The target is a siderophore-interacting protein from Rhodococcus.

Target sequence: MFGDDVRSAATAARSGDRAGVERLTTLLWPYVVRYCRARLGNGREASRRVGEVAQEALLVVARDVSSLASHEFPVREVYRRIAGTVNRARADAEFGIVDAPREVSLLLQRLHPVAREIMLLRVIDGLSVHDTAGVVGVPVGRVLVVQHEALRDLRGATV

Starting binder: SDDDEDDEYKKQMQTFATTLAKSNVSKEKKEKIFRKFFKKYFKDEDDEDIDLAVFIVLKVFFGL

A model of the two together, with the target as the first chain:
């Protein structure tokens, strides 16, 4: 399971094992890139910077693997660190794009940024409602309301 | 408890995505499996909203 793999790789990295650090970064990279694309604007500068911000986010996650290895919710903590990095890197209000098949990407692009983030985390990345709430920084009830409204809004758009 | 339900959601989501990707299971059977999954965990969503979640997952994980 992804969360167990994260804990295992972080534990190995904590002991100073270079293979553990490489495994952690390889495991996380596609998730980090996808999150960064979804959060960063679609402007020319933001699109060019996804790789740079994703690399920075990964370094931030890896900086304290000990706390990650022992964390009760390691996937939540990974995304919290990525989200913090993205928040510091954002310089504009441009909307990001979820990196997914065109039909899904276009569908999700219709949503408010927070709703797009919640749909990415809940449906695509498979985070629980509590993990999603922790990453986004809102109460669980708010995640459920936003998810419900997002699905309702997108249903209307697929007619 | 909420923690147990959260753990089960994460486990089942990952298991279905990985197991079905390696199988020859039809699109229709994948749809049924994920429909049951989302109906269990998205209890307040109606059938059309559940079908939308299923559509997203099938496209993202299987290209269907």
């Amino acid at each position: 399971m992804f969360g167990d793999d994260v804990r295992s790789a972080a534990t190995a990295a904590r002991s100073g094992d270079r293979a553990g650090v490489e495994r952690l970064t390889t495991l996380l990279w596609p998730y980090v890139v996808r999150y960064c694309r979804a959060r960063l604007g679609n402007g020319r500068e933001a699109s060019r910077r996804v790789g740079e911000v994703a690399q920075e986010a990964l370094l931030v996650v890896a900086r304290d693997v000990s706390s990650l290895a022992s964390h009760e919710f390691p996937v939540r903590e990974v995304y919290r660190r990525i989200a913090g990095t993205v928040n510091r890197a954002r310089a504009d209000a441009e909307f990001g794009i979820v990196d997914a098949p065109r039909e899904v990407s276009l569908l999700l692009q219709r949503l408010h940024p927070v709703a797009r983030e919640i749909m990415l985390l809940r449906v695509i990345d498979g985070l629980s409602v509590h993990d999603t709430a922790g990453v986004v920084g809102v109460p669980v009830g708010r995640v459920l309301v936003v998810q419900h409204e997002a699905l309702r809004d997108l249903r209307g758009a697929t007619v | 408890s909420d923690d147990d339900e959260d753990d089960e959601y994460k486990k089942q989501m990952q298991t279905f995505a990985t197991t079905l990707a390696k199988s020859n299971v039809s699109k229709e059977k994948k749809e049924k499996i994920f429909r049951k999954f989302f109906k269990k965990y998205f209890k307040d969503e109606d059938d059309e909203d559940i079908d939308l979640a299923v559509f997203i997952v099938l496209k993202v994980f299987f290209g269907l």

The structures and binding effects described here all come from prediction, and none has been measured.

The first mutant has tyrosine in place of Val57, a residue in the binder's third helix that only grazes the target's Val123. Predicted binding comes out weaker than for the starting design, which remains the baseline. The mutant has no reliable docked position, so we can only infer that the large ring lacks room here.

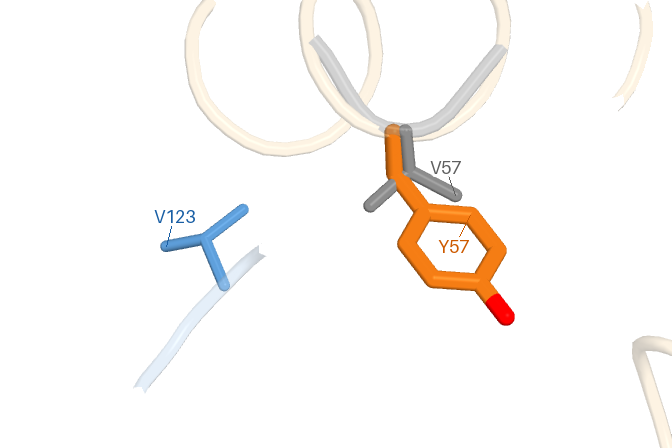
Tyrosine in place of Val57 near the target's Val123, with the old side chain gray, the new one orange and target residues blue. These views use one predicted model apiece and draw its polar contacts as dashes; the description keeps to bonds found in a majority of the models.

Next comes leucine in place of Phe42, a binder loop residue that rests against the target's Arg122, Val123 and Gln147. With this edit, the hold on the target should weaken greatly, and the baseline stays. No convincing complex emerges. Leucine is hydrophobic too, so the site probably needs the breadth or flat shape of the ring.

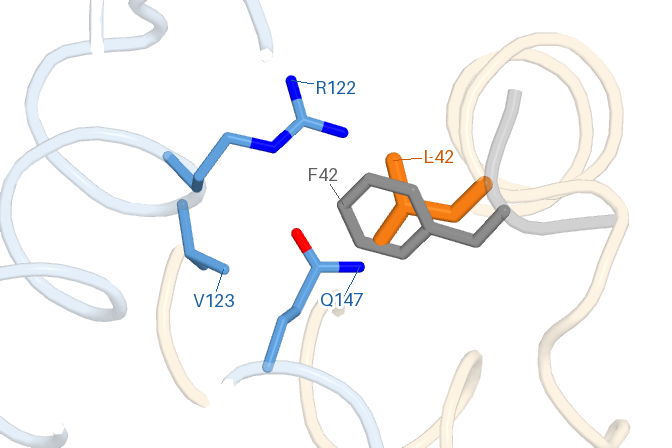
Leucine in place of Phe42, with the target's Arg122, Val123 and Gln147.

Threonine in place of Val60 adds a hydroxyl where the binder's third helix meets the target's Val104 and Ile124. In silico, this should leave affinity about the same, and it is not kept. Thr60 lies against the target's Pro101 instead, while the binder's Ile56 picks up Leu107 and its Phe61 settles against Ile124. The similar size of threonine seems to let the surface trade contacts at little cost.

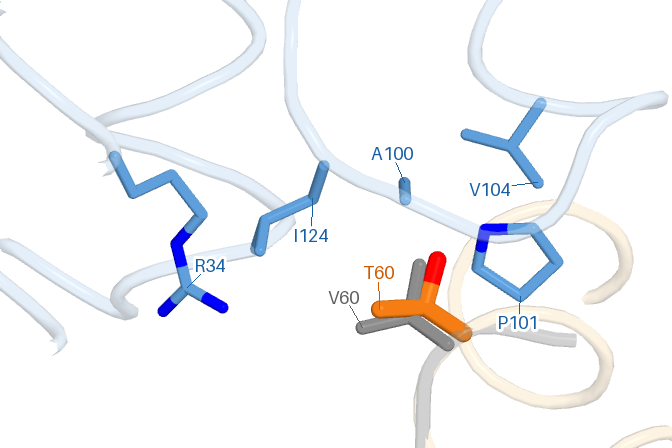
Threonine in place of Val60, with the target's Arg34, Ala100, Pro101, Val104 and Ile124.

Lysine in place of Asp49 reverses the charge of a binder residue that touches the target's Leu151 and forms salt bridges with Arg152 and Arg155. By the model's reckoning, this mutant is a far weaker binder than the baseline, and it is dropped. Its placement on the target is uncertain, but a long, positive side chain facing arginines is a likely source of repulsion.

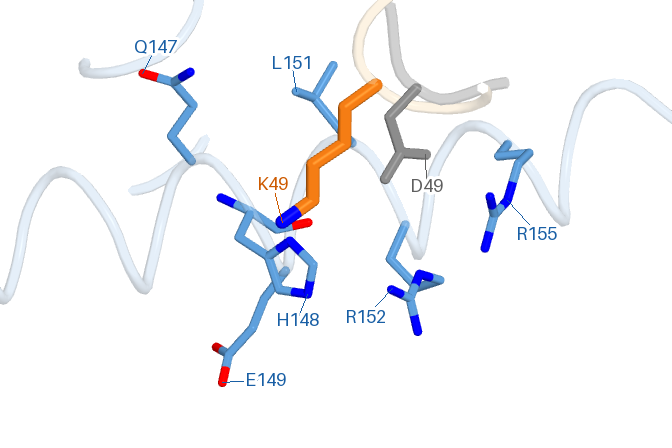
Lysine in place of Asp49, overlaid on the earlier pose, with the target's Leu151, Arg152, Arg155 and neighbors.

The following mutant carries asparagine in place of Phe61, which sits late in the binder's third helix and just brushes the target's Val123 and Ile124. The binder is predicted to hold the target more firmly, so this becomes the baseline. Asn61 hydrogen-bonds to the backbone of Ile124, and the binder's Ile56 gains contact with Val104, although its Tyr9 and Met13 lose some packing. A small amide with a definite partner is apparently worth more than a ring that was hardly used.

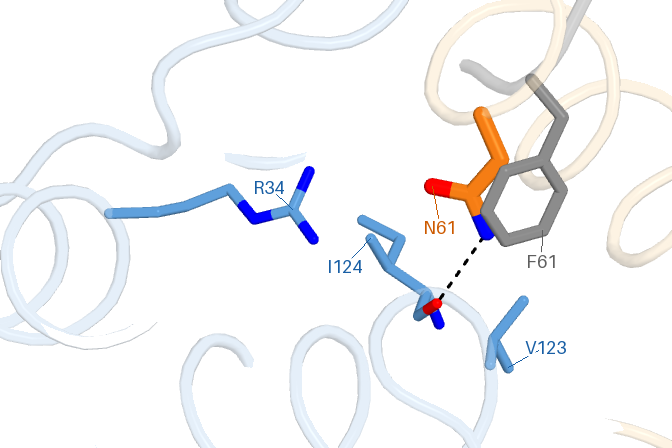
Asparagine in place of Phe61, with the target's Arg34, Val123 and Ile124.

Nearby, tyrosine in place of Lys59 replaces a binder side chain that pairs with the target's Glu103 and lies along Val104. Modelled binding comes out weaker than for the baseline, and the edit is discarded. Tyr59 finds no lasting partner, and the binder's Phe55, Ile56 and Val60 lose contacts with Glu103 or Val104. The salt bridge may help hold this whole stretch of helix against the target.

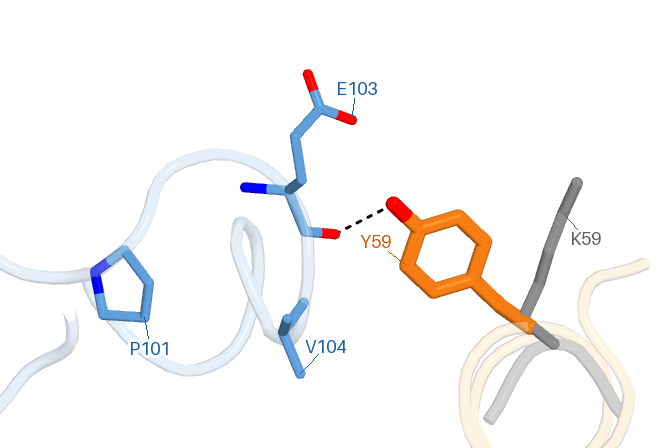
Tyrosine in place of Lys59, with the target's Pro101, Glu103 and Val104.

One mutant combines serine in place of Asp6 with methionine in place of Lys59. In the binder's first helix, Asp6 hydrogen-bonds to the target's Ser128 and His130, while Lys59 has its bridge to Glu103. Together the edits should weaken binding greatly, and neither is kept. The binder shifts on the target: Ser6 makes only glancing contacts, Met59 rests on Pro101 and Val104, and the binder's Tyr9 loses its hydrogen bond to the Arg122 backbone. Polar anchors disappear at both sites, so we cannot assign the loss to either edit alone.

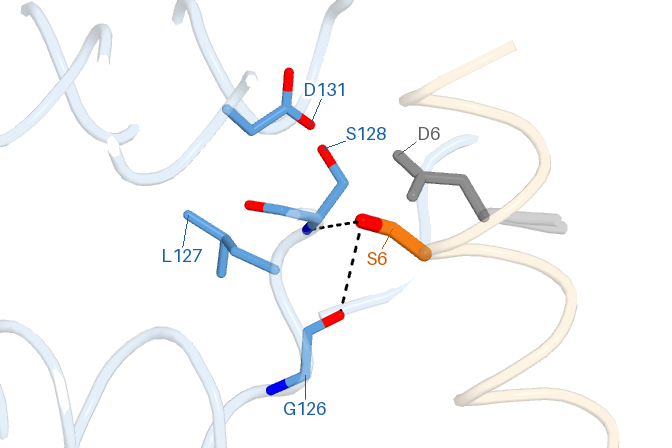
Serine in place of Asp6, with the old binder overlaid on the new pose and the target's Gly126, Leu127, Ser128 and Asp131.

Asparagine in place of Gln14 shortens a first-helix side chain that touches the target's Met1 and Phe2 and hydrogen-bonds to the Phe2 backbone. In silico, affinity should hardly change, and the baseline stands. Asn14 keeps only the contact with Met1, which suggests that the bond to this end of the target contributes little.

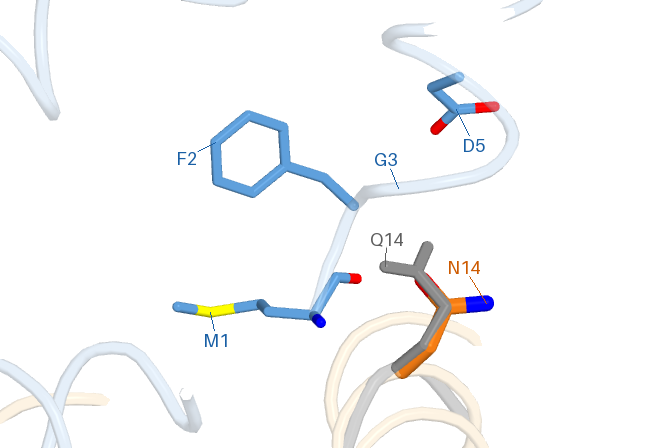
Asparagine in place of Gln14, with the target's Met1, Phe2, Gly3 and Asp5.

Leucine in place of Ala17 enlarges a residue in the same helix that has no consistent contact with the target. By the model's reckoning, the mutant binds about as well as the baseline, and it is not adopted. Leu17 only skims the target's Ile124, probably burying too little surface to matter.

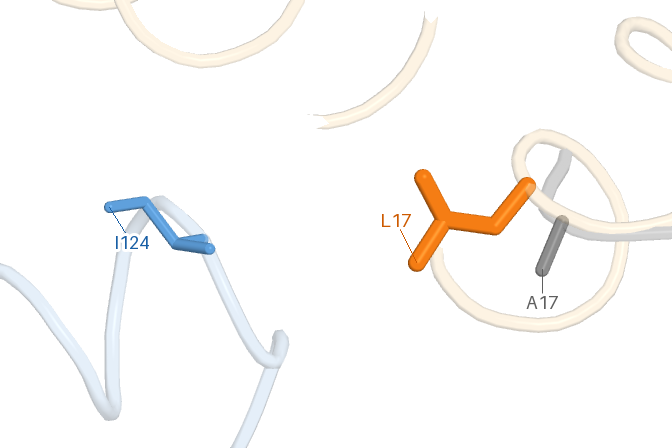
Leucine in place of Ala17, with the target's Ile124.

Back in the binder's third helix, lysine in place of Ala53 alters a residue in light contact with the target's Val123 and Leu151. The binder is predicted to hold the target far less firmly, and the alanine stays. No dependable docking is found. A long, charged side chain plausibly fits badly between these hydrophobic residues, a reminder that light contact need not mean spare room.

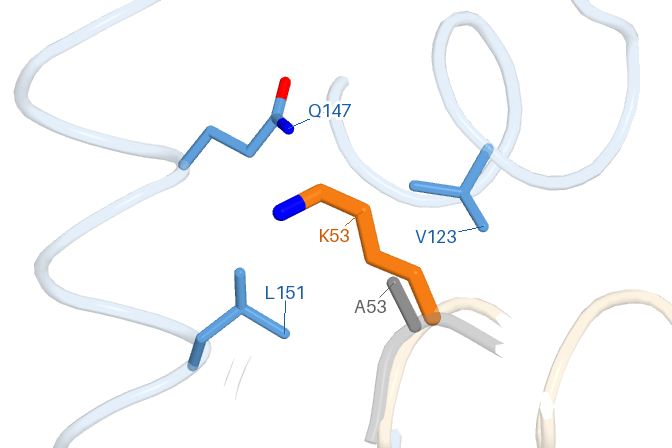
Lysine in place of Ala53, with the target's Val123, Gln147 and Leu151.

Arginine in place of Glu45 changes a binder loop residue that hydrogen-bonds to the target's His148 and lies against both His148 and Leu151. Computed binding comes out far weaker than for the baseline, which is retained. Arg45 still bonds to His148 but leaves Leu151, and the binder's Phe42 loses Arg122. These changes seem modest for so large a drop, and positive charge near the target's Arg152 and Arg155 may account for the rest.

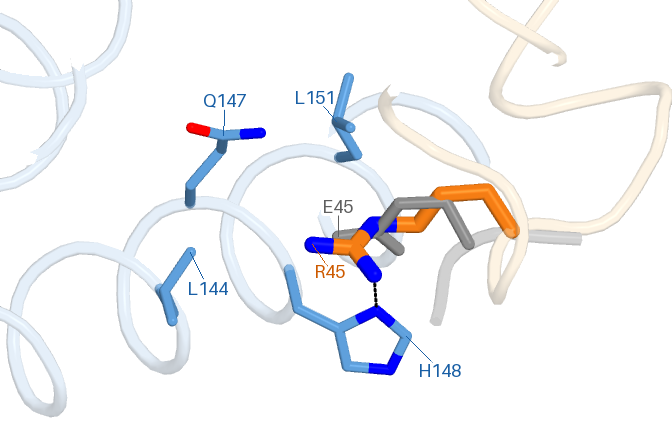
Arginine in place of Glu45, with the target's Leu144, Gln147, His148 and Leu151.

The next edit is arginine in place of Tyr41, a residue in the binder's second helix that makes only faint contact with the target's Arg122. Binding should weaken, so the edit is set aside. Arg41 reaches Ser128 and hydrogen-bonds to the backbone of Gly126 and Leu127, but it sits close to the like-charged Arg122, and the binder's Asp6 loses its bonds to Ser128 and His130. The new bonds apparently cost more than they bring.

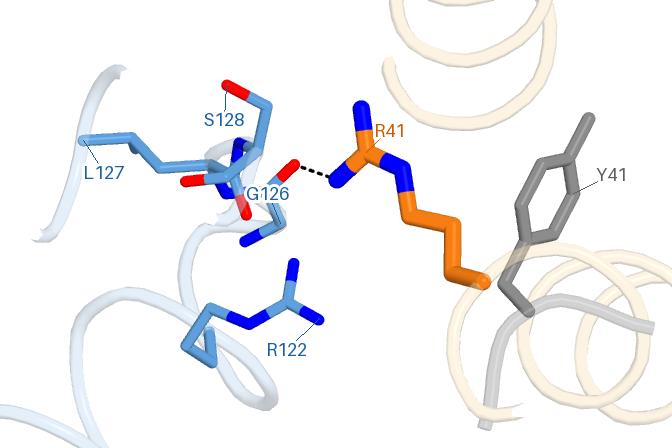
Arginine in place of Tyr41, with the target's Arg122, Gly126, Leu127 and Ser128.

Another mutant pairs asparagine in place of Asp2 with serine in place of Asp49. Near the start of the binder, Asp2 touches the target's His130, while Asp49 now contacts Leu151 and bridges to Arg155. In silico, the pair should raise affinity, and both edits enter the baseline. Asn2 barely reaches His130, whereas Ser49 stays against Leu151 and hydrogen-bonds to Arg155. These contacts do not clearly explain the gain, and neither edit can be credited alone. Position 49 evidently can do without a negative charge, so the earlier lysine was probably penalized for its own charge or length.

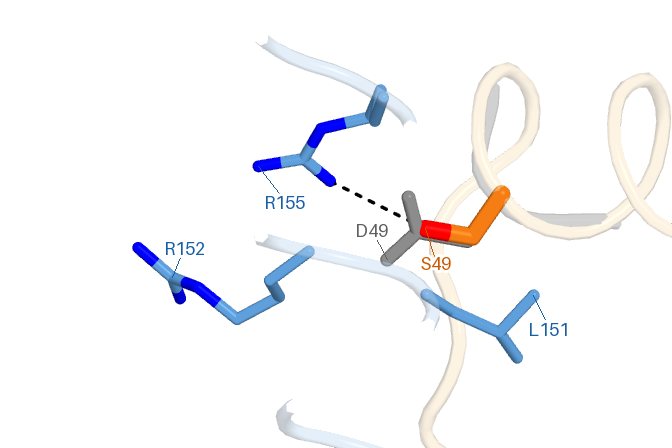
Serine in place of Asp49, with the target's Leu151, Arg152 and Arg155.

Glutamate in place of Lys10 reverses a charge in the binder's first helix, where the lysine touches the target's Ser128 and forms a salt bridge with Asp131. By the model's reckoning, this mutant is a stronger binder, and it becomes the baseline. Glu10 lies against Leu127 and hydrogen-bonds to both the backbone and side chain of Ser128. The binder's Asp6 gives up its own bond to Ser128 but gains contact with Val129, and its Asp7 meets Phe73. The new hydrogen bonds seem to outweigh having Asp131 nearby, so charge pairing alone would have misled us.

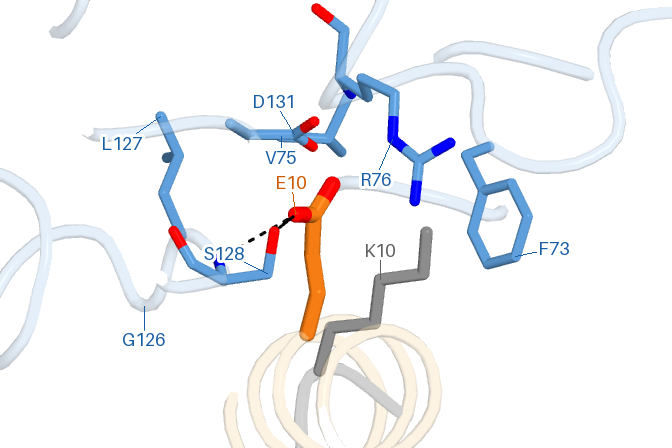
Glutamate in place of Lys10, with the target's Leu127, Ser128, Asp131 and surrounding residues.

Leucine in place of Ala17 is now tried on this baseline, where the alanine still has no regular partner on the target. The binder is predicted to hold about as firmly as before, and the edit is left out. Leu17 grazes the target's Ile124 and Asp125, again suggesting a position on the fringe of the interface.

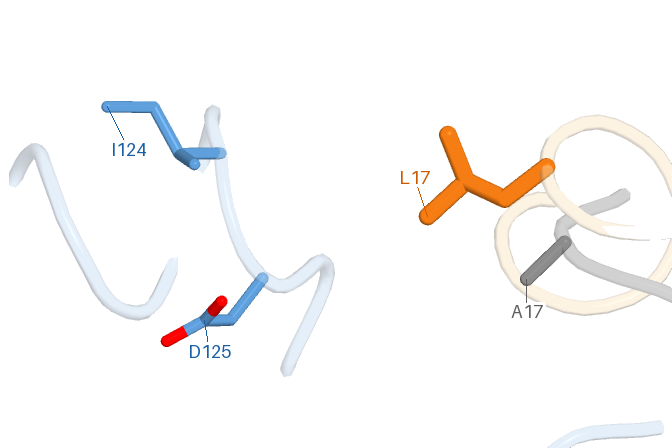
Leucine in place of Ala17, with the target's Ile124 and Asp125.

Isoleucine in place of Leu52 moves the branch point of a third-helix side chain nestled against the target's Leu151, Leu154 and Arg155. Predicted binding comes out about equal to the baseline, which is unchanged. Ile52 keeps the same partners, so this patch seems to accept either hydrophobic shape.

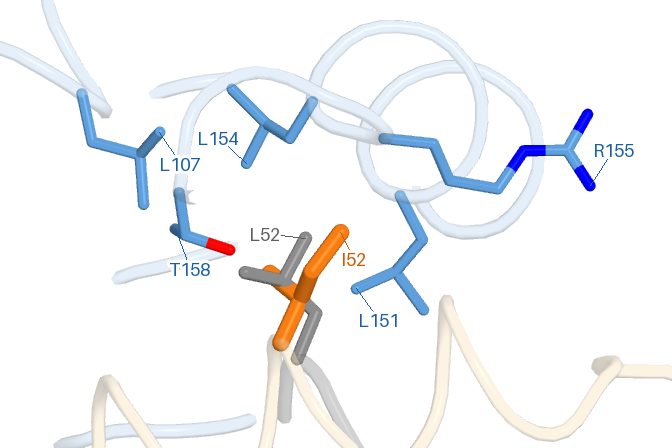
Isoleucine in place of Leu52, with the target's Leu107, Leu151, Leu154, Arg155 and Thr158.

Tryptophan in place of Asp6 alters a binder residue that now touches the target's Ser128 and Val129 and hydrogen-bonds to the backbone of Val129 and His130. Binding should weaken greatly, and the aspartate stays. Trp6 leans on His130 and Val140 but makes neither bond. A carboxylate can accept hydrogen bonds from backbone amides, and added hydrophobic surface appears to be a poor substitute.

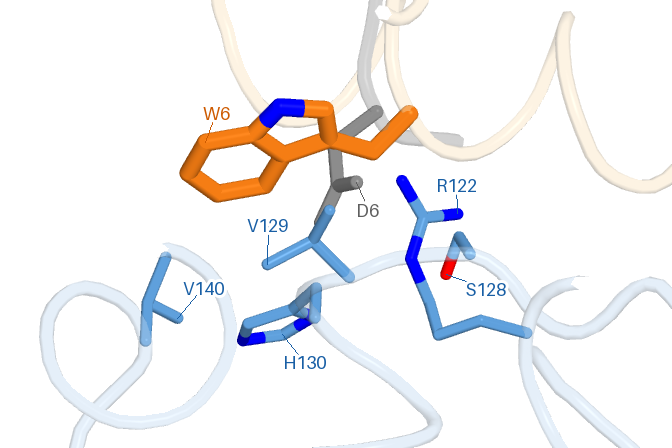
Tryptophan in place of Asp6, with the target's Arg122, Ser128, Val129, His130 and Val140.

Methionine in place of Gln14 is combined with alanine in place of Phe42. The binder's Gln14 now touches the target's Phe2 and Val75, and its Phe42 rests on Val123 and Gln147. In silico, the pair should lower affinity sharply, and neither edit is kept. The model finds no trustworthy arrangement of the complex. Given the earlier leucine result, losing the ring is the likelier cause, though the methionine's effect cannot be separated out.

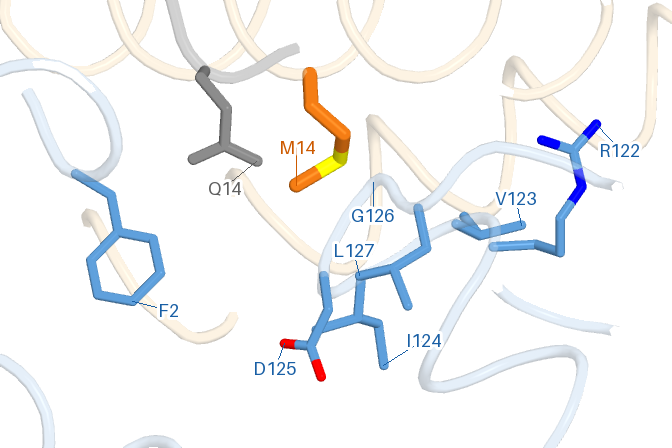
Methionine in place of Gln14, overlaid on the earlier pose, with the target's Phe2 and the stretch from Arg122 to Leu127.

The best design overall carries asparagine in place of Asp2, glutamate in place of Lys10, serine in place of Asp49 and asparagine in place of Phe61. It is predicted to bind far better than the starting design, and its interface is modelled with confidence.

Final binder: SNDDEDDEYEKQMQTFATTLAKSNVSKEKKEKIFRKFFKKYFKDEDDESIDLAVFIVLKVNFGL

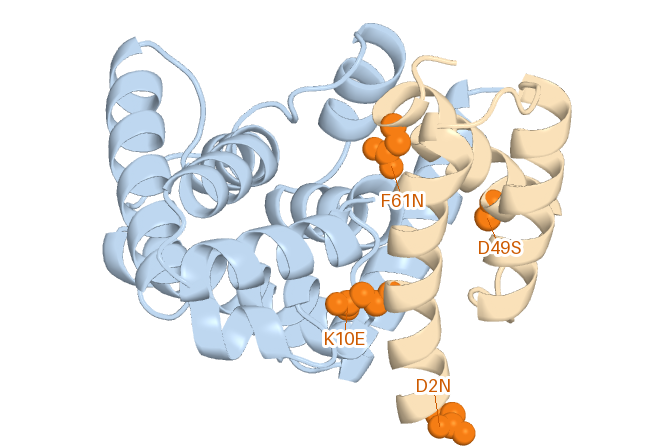
The final complex, with the target pale blue, the binder pale orange and the side chains that differ from the start shown as orange spheres.

For this target, the predictions favor a hydrophobic center held in place by well-aimed polar groups. The center is formed by the binder's aromatic Phe42 against Val123 and Gln147, leucine or isoleucine at position 52 against Leu151 and Leu154, and Ile56 and Val60 near Ile124, with threonine tolerated at position 60. Along the target's stretch from Arg122 to His130, they favor hydrogen bonds, largely to the backbone, from the binder's Asp6, Tyr9, Glu10 and Asn61. Elsewhere they favor the binder's Lys59 opposite Glu103, its Glu45 at His148, and acidic or small polar side chains facing Arg155, as at binder positions 46, 48 and 49.

The predictions argue against positive charge at binder positions 41, 45, 49 and 53, bulky rings at 6, 57 and 59, and a smaller side chain at 42. Shortening the binder's Gln14 or enlarging its Ala17 to leucine is expected to make little difference.